Side-chain replacements in a minibinder against a cyclophilin TM1367-like domain

The target is a cyclophilin TM1367-like domain-containing protein from the TACK group of archaea; the 108 residues used here may be one domain of it.

Target sequence: MIVSMYKHLSPLTVLHLSRKMPYETHAIRQRDTIVMPLNIIVGKEKSRSVYKRGDVVYSPQEGAIVVFLKNTTPSRAYNIIGEVEEGLDLLDSIKHAESIKIERIEEN

Starting minibinder, 89 residues: DYYDNYEVELDGDYVYLTDVNGVRRRYRIISTQDQGDIILYAARYDDPDVSDPKDQPYAIIQEDKKTGELVVEALLSANNDLIRFTRLQ

Computed backbone of the complex, before any changes:
Amino acid sequence: MIVSMYKHLSPLTVLHLSRKMPYETHAIRQRDTIVMPLNIIVGKEKSRSVYKRGDVVYSPQEGAIVVFLKNTTPSRAYNIIGEVEEGLDLLDSIKHAESIKIERIEEN
Amino acid sequence: DYYDNYEVELDGDYVYLTDVNGVRRRYRIISTQDQGDIILYAARYDDPDVSDPKDQPYAIIQEDKKTGELVVEALLSANNDLIRFTRLQ
């Protein structure tokens, strides 16, 4: 799966996430989200009133990257950081949990 | 890694960076976080001739709350970061 992280939305969150990579964690299915635990020290940044399928956020409260699998009105604070570019259907096929690696790539 | 060579000035919604050649560049603050002993600012280069601000580079500024000292913590390109998520065995 490929995610694009956008500096113009939550630049401090994106910076701190990038500094943690490469990182190994789990992709955990929670209903219509995939939760990937990764602790960084950040406060609230850019939020939205609704999130769409394929939106990628960081939750300071959960200490995790969260991917939305359907349109959702948020119940907690999220920092919007980007969107899934490729492989969202593969992510959506996870029934329980998978061990994953998260790493930066450079586009050529 | 080029943050030791800038003079940093904070003025309202803007950060001004002056390089070693005396070139002064204006950055608009878009995010601020108080982290206890320090304050972090994320500022986007403010070129009035650019039609899409998403294409501008960023400066991350750290303020020491006790001294008021401002330093460049990072300089970031406008490029999106691409992240690969791969299944482990």

The site on the target comprises the strands at Met1–Tyr6 and Glu98–Arg104, the Lys7–His8 loop, a helix bearing Pro11, Leu12, Leu15 and Arg19, and the Ile41–Glu45 loop. The binder's last strand, strand 7, forms backbone hydrogen bonds with both target strands, while its strands 3 to 6 face the helix and loops.

Every structure and every statement about binding below comes from computational prediction, not measurement. Each design is built from and compared with the best one so far, called the working design.

(1) N80T underperforms the starting design in silico. In the loop before strand 7, threonine keeps asparagine's contact with target Tyr6 and adds one with Ser4. Small gains appear elsewhere, but the backbone of binder Ser77 loses its hydrogen bond to target Lys7. The β-branched side chain may disturb this loop, although the contacts give no firm explanation.

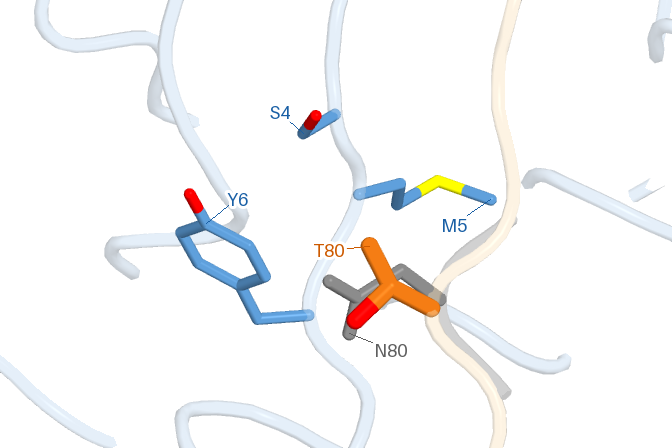
N80T beside target Ser4, Met5 and Tyr6, with the old side chain in gray, the new one in orange and target residues in blue. The close-ups each come from a single predicted structure, whose polar contacts are dashed; the text follows the consensus of the predictions, so the two can differ.

(2) L40K outperforms the starting design in silico. Leucine on strand 4 touches only target Leu12. Lysine preserves that contact, as its aliphatic stem allows, and also packs against and hydrogen-bonds to target His16. The added reach appears to outweigh the nearby positive charge of target Arg19. This becomes the working design.

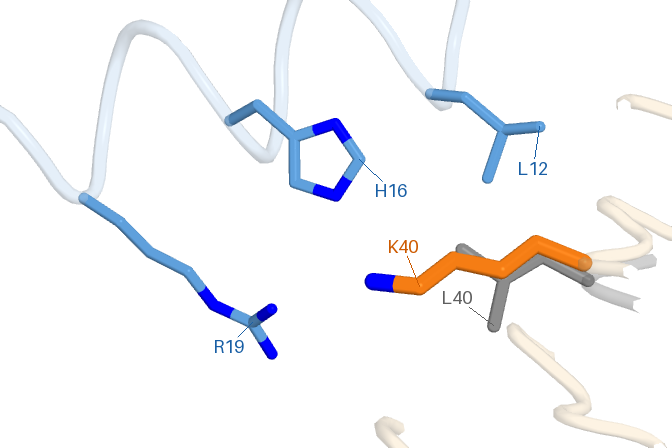
L40K with target Leu12, His16 and Arg19.

(3) With A42S, the design underperforms in silico by a wide margin. The alanine methyl on strand 4 sits against target Pro11 and Leu12, whereas serine only grazes Pro11 and Glu45. Binder Ser31 also loses its packing and hydrogen bond with target Glu45. A hydroxyl group probably fits poorly against this nonpolar end of the helix.

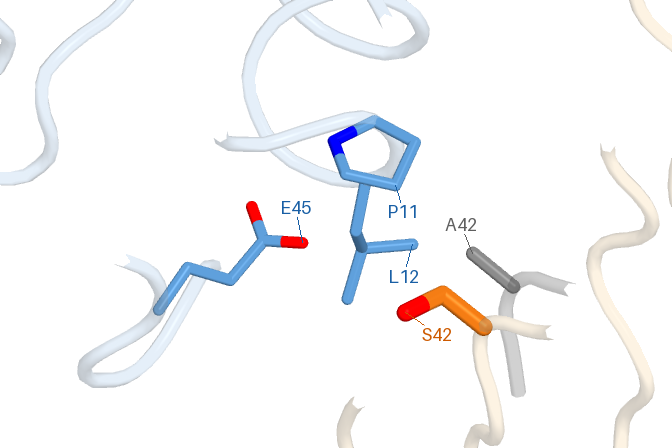
A42S with target Pro11, Leu12 and Glu45.

(4) L76Y/R87L underperforms the working design in silico. On strand 6, tyrosine retains leucine's contacts with target Lys7 and Leu15 and adds hydrogen bonds to the helix backbone. On strand 7, Leu87 trades arginine's salt bridge with target Glu98 for packing on Leu90 and Ile100. The lost charge pair is a plausible cost, but the two replacements cannot be separated.

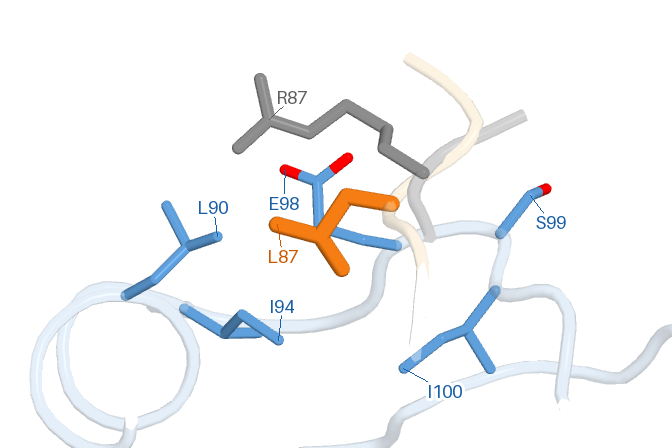
R87L with target Leu90, Glu98 and Ile100.

(5) The pair Y58W/F85I underperforms in silico. On strand 5, tryptophan keeps tyrosine's contact with target His8 but exchanges Lys7 for Pro11, and binder Ile30 and Ser31 lose contact with target Pro11 and Glu45, respectively. On strand 7, Ile85 holds most of phenylalanine's hydrophobic partners, touching target Ile100 in place of Val3. Either the larger ring at 58 or the missing ring at 85 could be responsible.

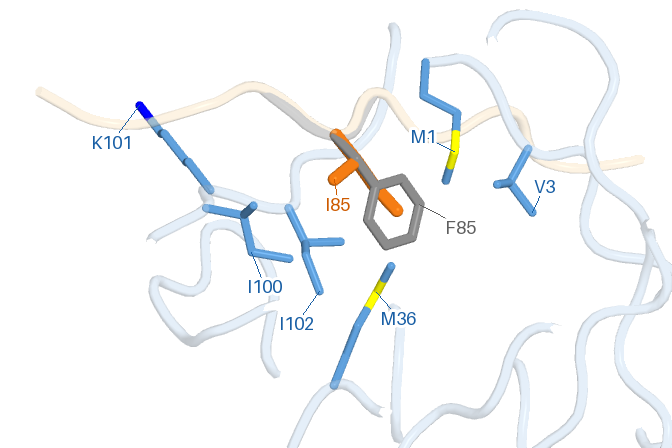
F85I with target Met1, Val3, Met36, Ile100 and Ile102.

(6) I83K/F85E underperforms severely in silico, and the complex can no longer be modelled with confidence. In the working design, Ile83 lies against target Met5, Met21 and Arg104, and Phe85 against Met1, Val3, Met36 and Ile102. Both point from the same face of strand 7 into a largely hydrophobic surface, where two charged groups would presumably be costly to bury.

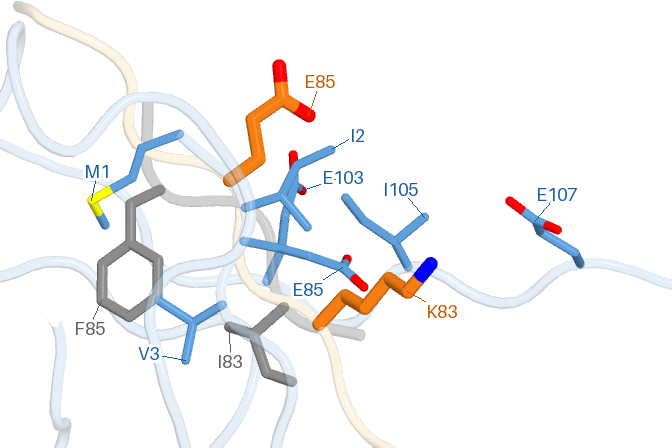
I83K/F85E with target Met1, Ile2, Val3 and Glu103.

(7) Q33Y underperforms the working design in silico. Glutamine on strand 3 touches target Leu12, Val42 and Gly43 and hydrogen-bonds to the backbone of Gly43 and Lys44. Tyrosine lies along Ile41–Gly43 but gives up Leu12 and both bonds, and binder Gln35 loses its bond to the backbone of target Ile41. This loop's exposed backbone seems better served by a flexible amide than by a ring.

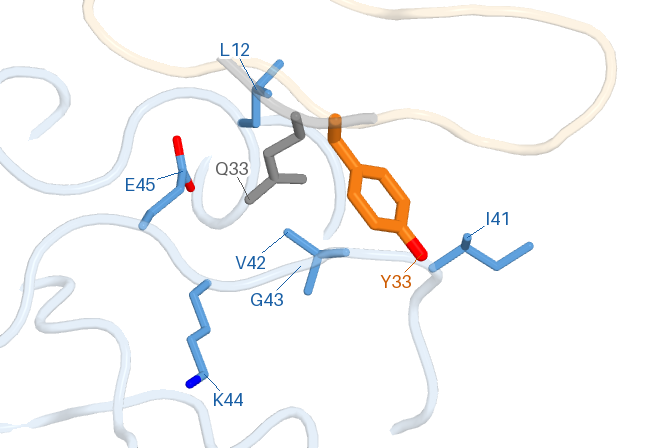
Q33Y with target Leu12 and the loop from Ile41 to Glu45.

(8) For Q35L/Y41I/Y58N, the result is marked underperformance in silico. Leu35, in a loop, cannot make glutamine's hydrogen bond to the backbone of target Ile41. Position 41, on strand 4, only brushes target Leu12 with either side chain. Asn58 bonds to the backbone of target Lys7 but lacks tyrosine's packing on Lys7 and His8, and binder Leu76 also loses Lys7. Thinner coverage of this target loop may contribute, though no replacement is isolated.

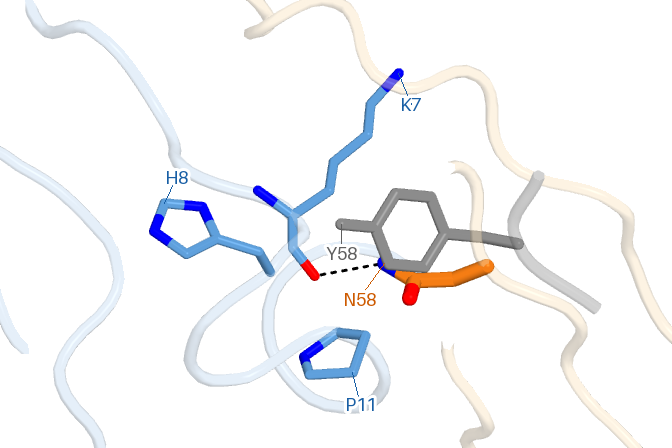
Y58N with target Lys7, His8 and Pro11.

(9) L82K alone underperforms heavily in silico. Leucine on strand 7 packs against target Ser4 and Ile105. Lysine keeps Ile105 and the backbone pairing, but leaves Ser4 for Ile2 and a salt bridge with target Glu85; neighboring binder Asp81 stops packing on target Met5. An exposed salt bridge apparently does not make up for leucine's fit across the two target strands.

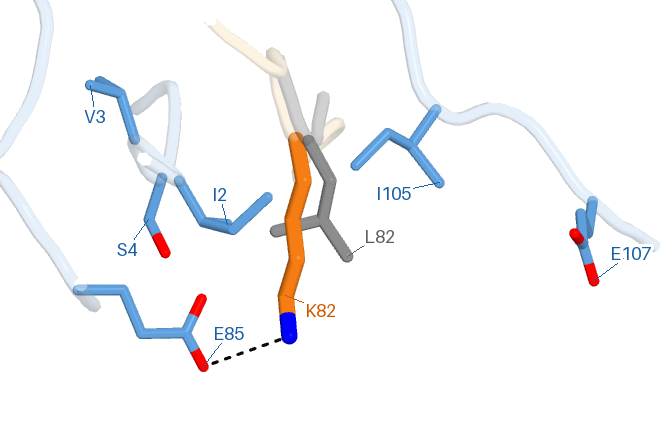
L82K with target Ile2, Ser4, Glu85 and Ile105.

(10) I60V/L82K/R84V underperforms in silico. Val60, on strand 5, preserves isoleucine's contacts with target Leu12 and Leu15. Lys82 now forms salt bridges with target Glu85 and Glu107, yet again loses Ser4 and no longer packs on Ile105. Val84, on strand 7, keeps target Ile105 but lacks arginine's contact with Ile2, and binder Asp81 loses its salt bridge with target Lys7. The deficit is smaller than with L82K alone, for reasons the contacts leave unclear.

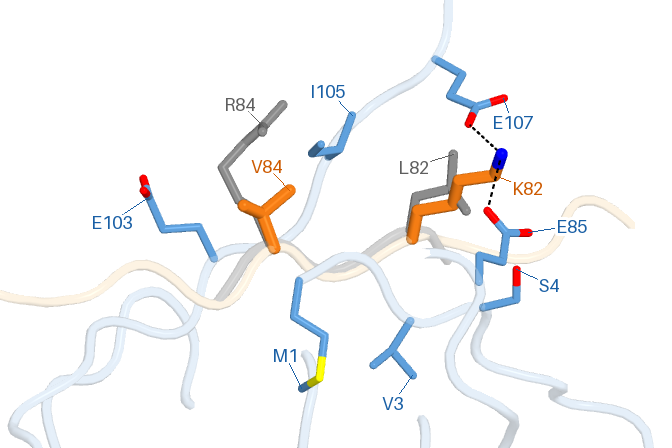
L82K/R84V with target Ser4, Glu85, Ile105 and Glu107.

(11) E73L/L76M/I83L outperforms the working design in silico. On strand 6, Leu73 gives up glutamate's salt bridge with target Arg19 and bonds to it through the binder backbone instead, while Met76 keeps target Lys7 and Leu15. Leu83 retains isoleucine's partners and adds target Ile102. Elsewhere, binder Ala74 meets target Leu15, and binder Tyr58 and Ser77 gain hydrogen bonds to the Lys7–His8 loop. Binder Lys40 stops packing on target His16 but is no longer close to Arg19. Fuller hydrophobic packing may underlie the gain, which belongs to the set as a whole. All three replacements are carried forward.

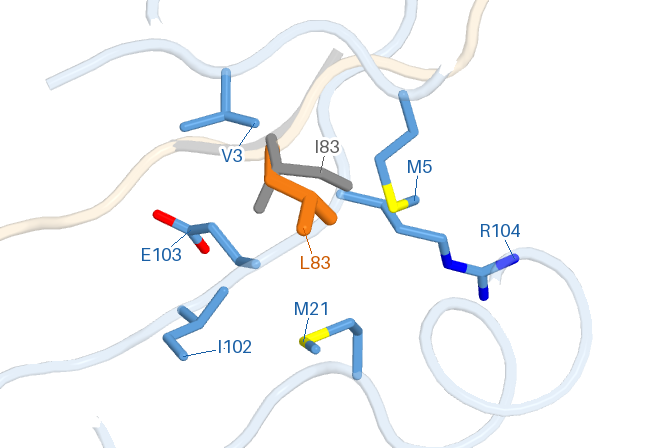
I83L with target Val3, Met5, Met21, Ile102 and Arg104.

(12) Q35Y/I60V matches the working design in silico, to a close approximation. Tyr35 packs against target Ile41 in place of glutamine's hydrogen bond, and Val60 still touches target Leu12 and Leu15. The hydrogen bonds just gained by binder Tyr58 and Ser77 disappear. The changes appear to be tolerated or to cancel, and neither replacement is adopted here.

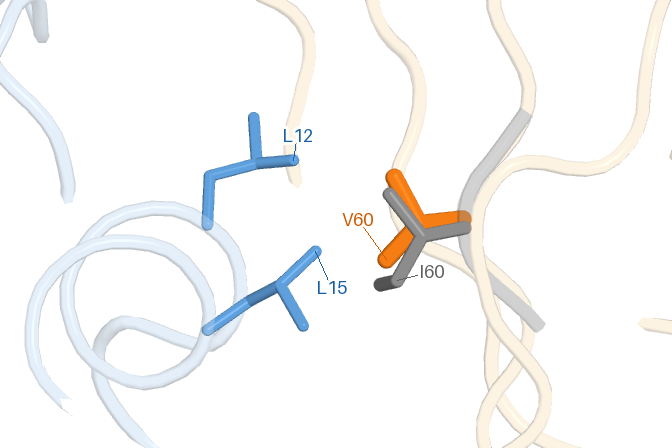
I60V with target Leu12 and Leu15.

(13) I60V/N80P outperforms in silico and becomes the working design. Val60 keeps the same helix contacts, and Pro80 touches target Tyr6 as asparagine does. The same two hydrogen bonds are lost as in design 12, so the contacts do not explain the gain. Since I60V brings no advantage in that design, proline is the likelier contributor, perhaps by stiffening the loop into strand 7, but it is not tested alone.

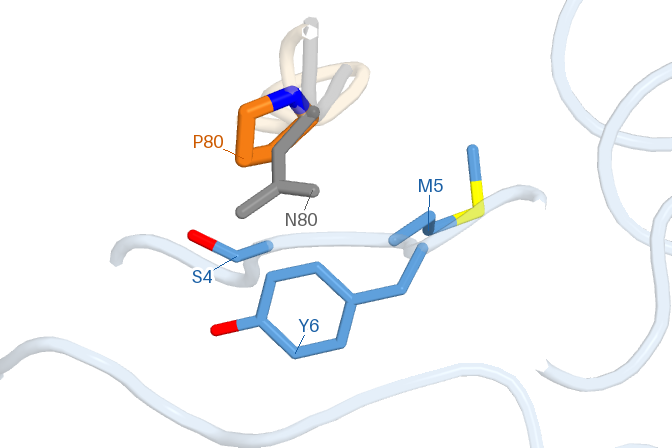
N80P with target Ser4, Met5 and Tyr6.

(14) With Q33E/R84L, the design underperforms in silico. Glu33 keeps a hydrogen bond to the backbone of target Gly43 but loses the one to Lys44, along with the Leu12 contact; unlike an amide, a carboxylate cannot donate hydrogen bonds. Leu84 retains target Ile105 and the backbone pairing with Glu103 but, like valine, misses Ile2. Either loss could matter.

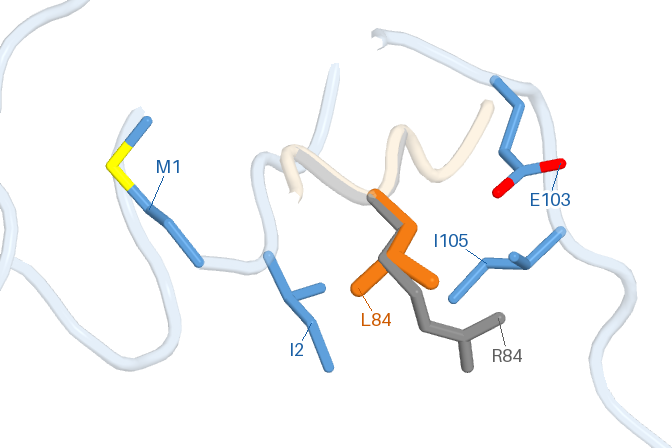
R84L with target Ile2, Glu103 and Ile105.

(15) D81G underperforms sharply in silico. At the start of strand 7, aspartate forms salt bridges with target Lys7 and Arg104, hydrogen-bonds to Ser18 and packs on Met5. Glycine retains only the backbone pairing with Met5. The loss of this polar network probably accounts for the drop, and glycine's flexibility may add to it.

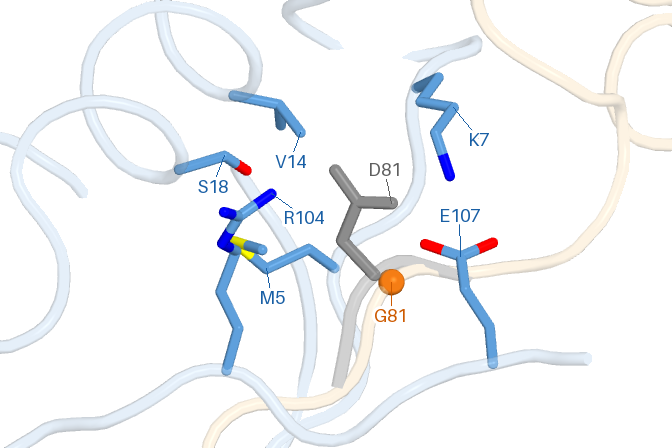
D81G with target Met5, Lys7, Ser18 and Arg104.

(16) L73Q/R84M underperforms greatly in silico and yields no reliable binding arrangement. In the working design, the Leu73 backbone bonds to target Arg19, and Arg84 covers target Ile2 and Ile105 while pairing with Glu103. These contacts do not explain so large an effect, particularly as polar glutamate at 73 and nonpolar residues at 84 each permit a modelled complex in earlier designs.

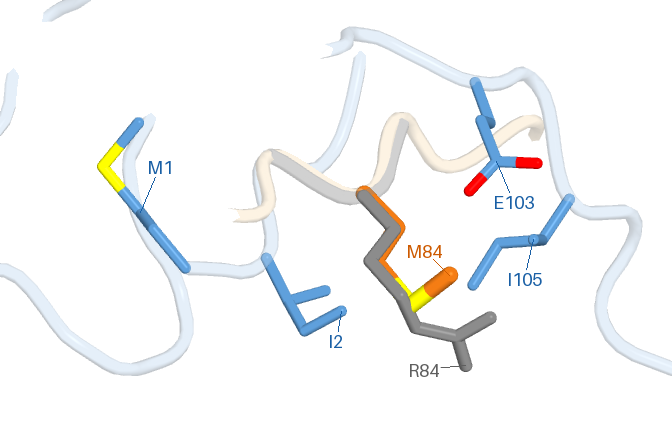
R84M with target Met1, Ile2, Glu103 and Ile105.

Design 13 is the best overall, carrying L40K/I60V/E73L/L76M/N80P/I83L. It outperforms the starting design in silico by a large margin, and its interface is predicted with confidence.

Final sequence: DYYDNYEVELDGDYVYLTDVNGVRRRYRIISTQDQGDIIKYAARYDDPDVSDPKDQPYAVIQEDKKTGELVVLALMSANPDLLRFTRLQ

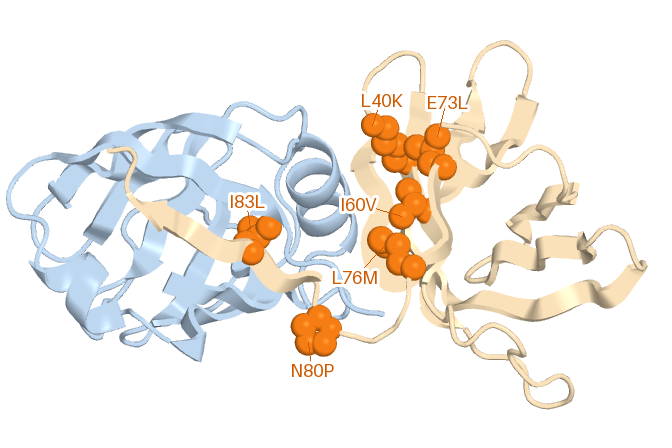
The whole final complex, with the target in pale blue, the binder in pale orange and side chains that differ from the start as orange spheres.

The predictions favor a binder whose strand 7 pairs with the target's backbone and presents a specific pattern of side chains. Asp81 supplies a carboxylate for target Lys7, Ser18 and Arg104, and Leu82 spans target Ser4 and Ile105. Leu83 and Phe85 cover the hydrophobic surface around target Met5, Met21, Met36 and Ile102. Arginine at binder positions 84 and 87 and proline at 80 are also favored, on evidence from combined replacements only.

Against the target's helix and loops, the predictions favor a small nonpolar residue at binder position 42, lysine at 40 to reach target His16, and glutamine at 33 to bond with the loop backbone. Tyrosine at 58 and aliphatic or methionine side chains at 60, 73 and 76 complete the best design, though their individual contributions are unresolved. The predictions argue against serine at 42, glycine at 81, lysine at 82, charges at both 83 and 85 and, less strongly, tyrosine at 33 and threonine at 80. In these models, a new salt bridge or hydrogen bond does not reliably compensate for displaced packing.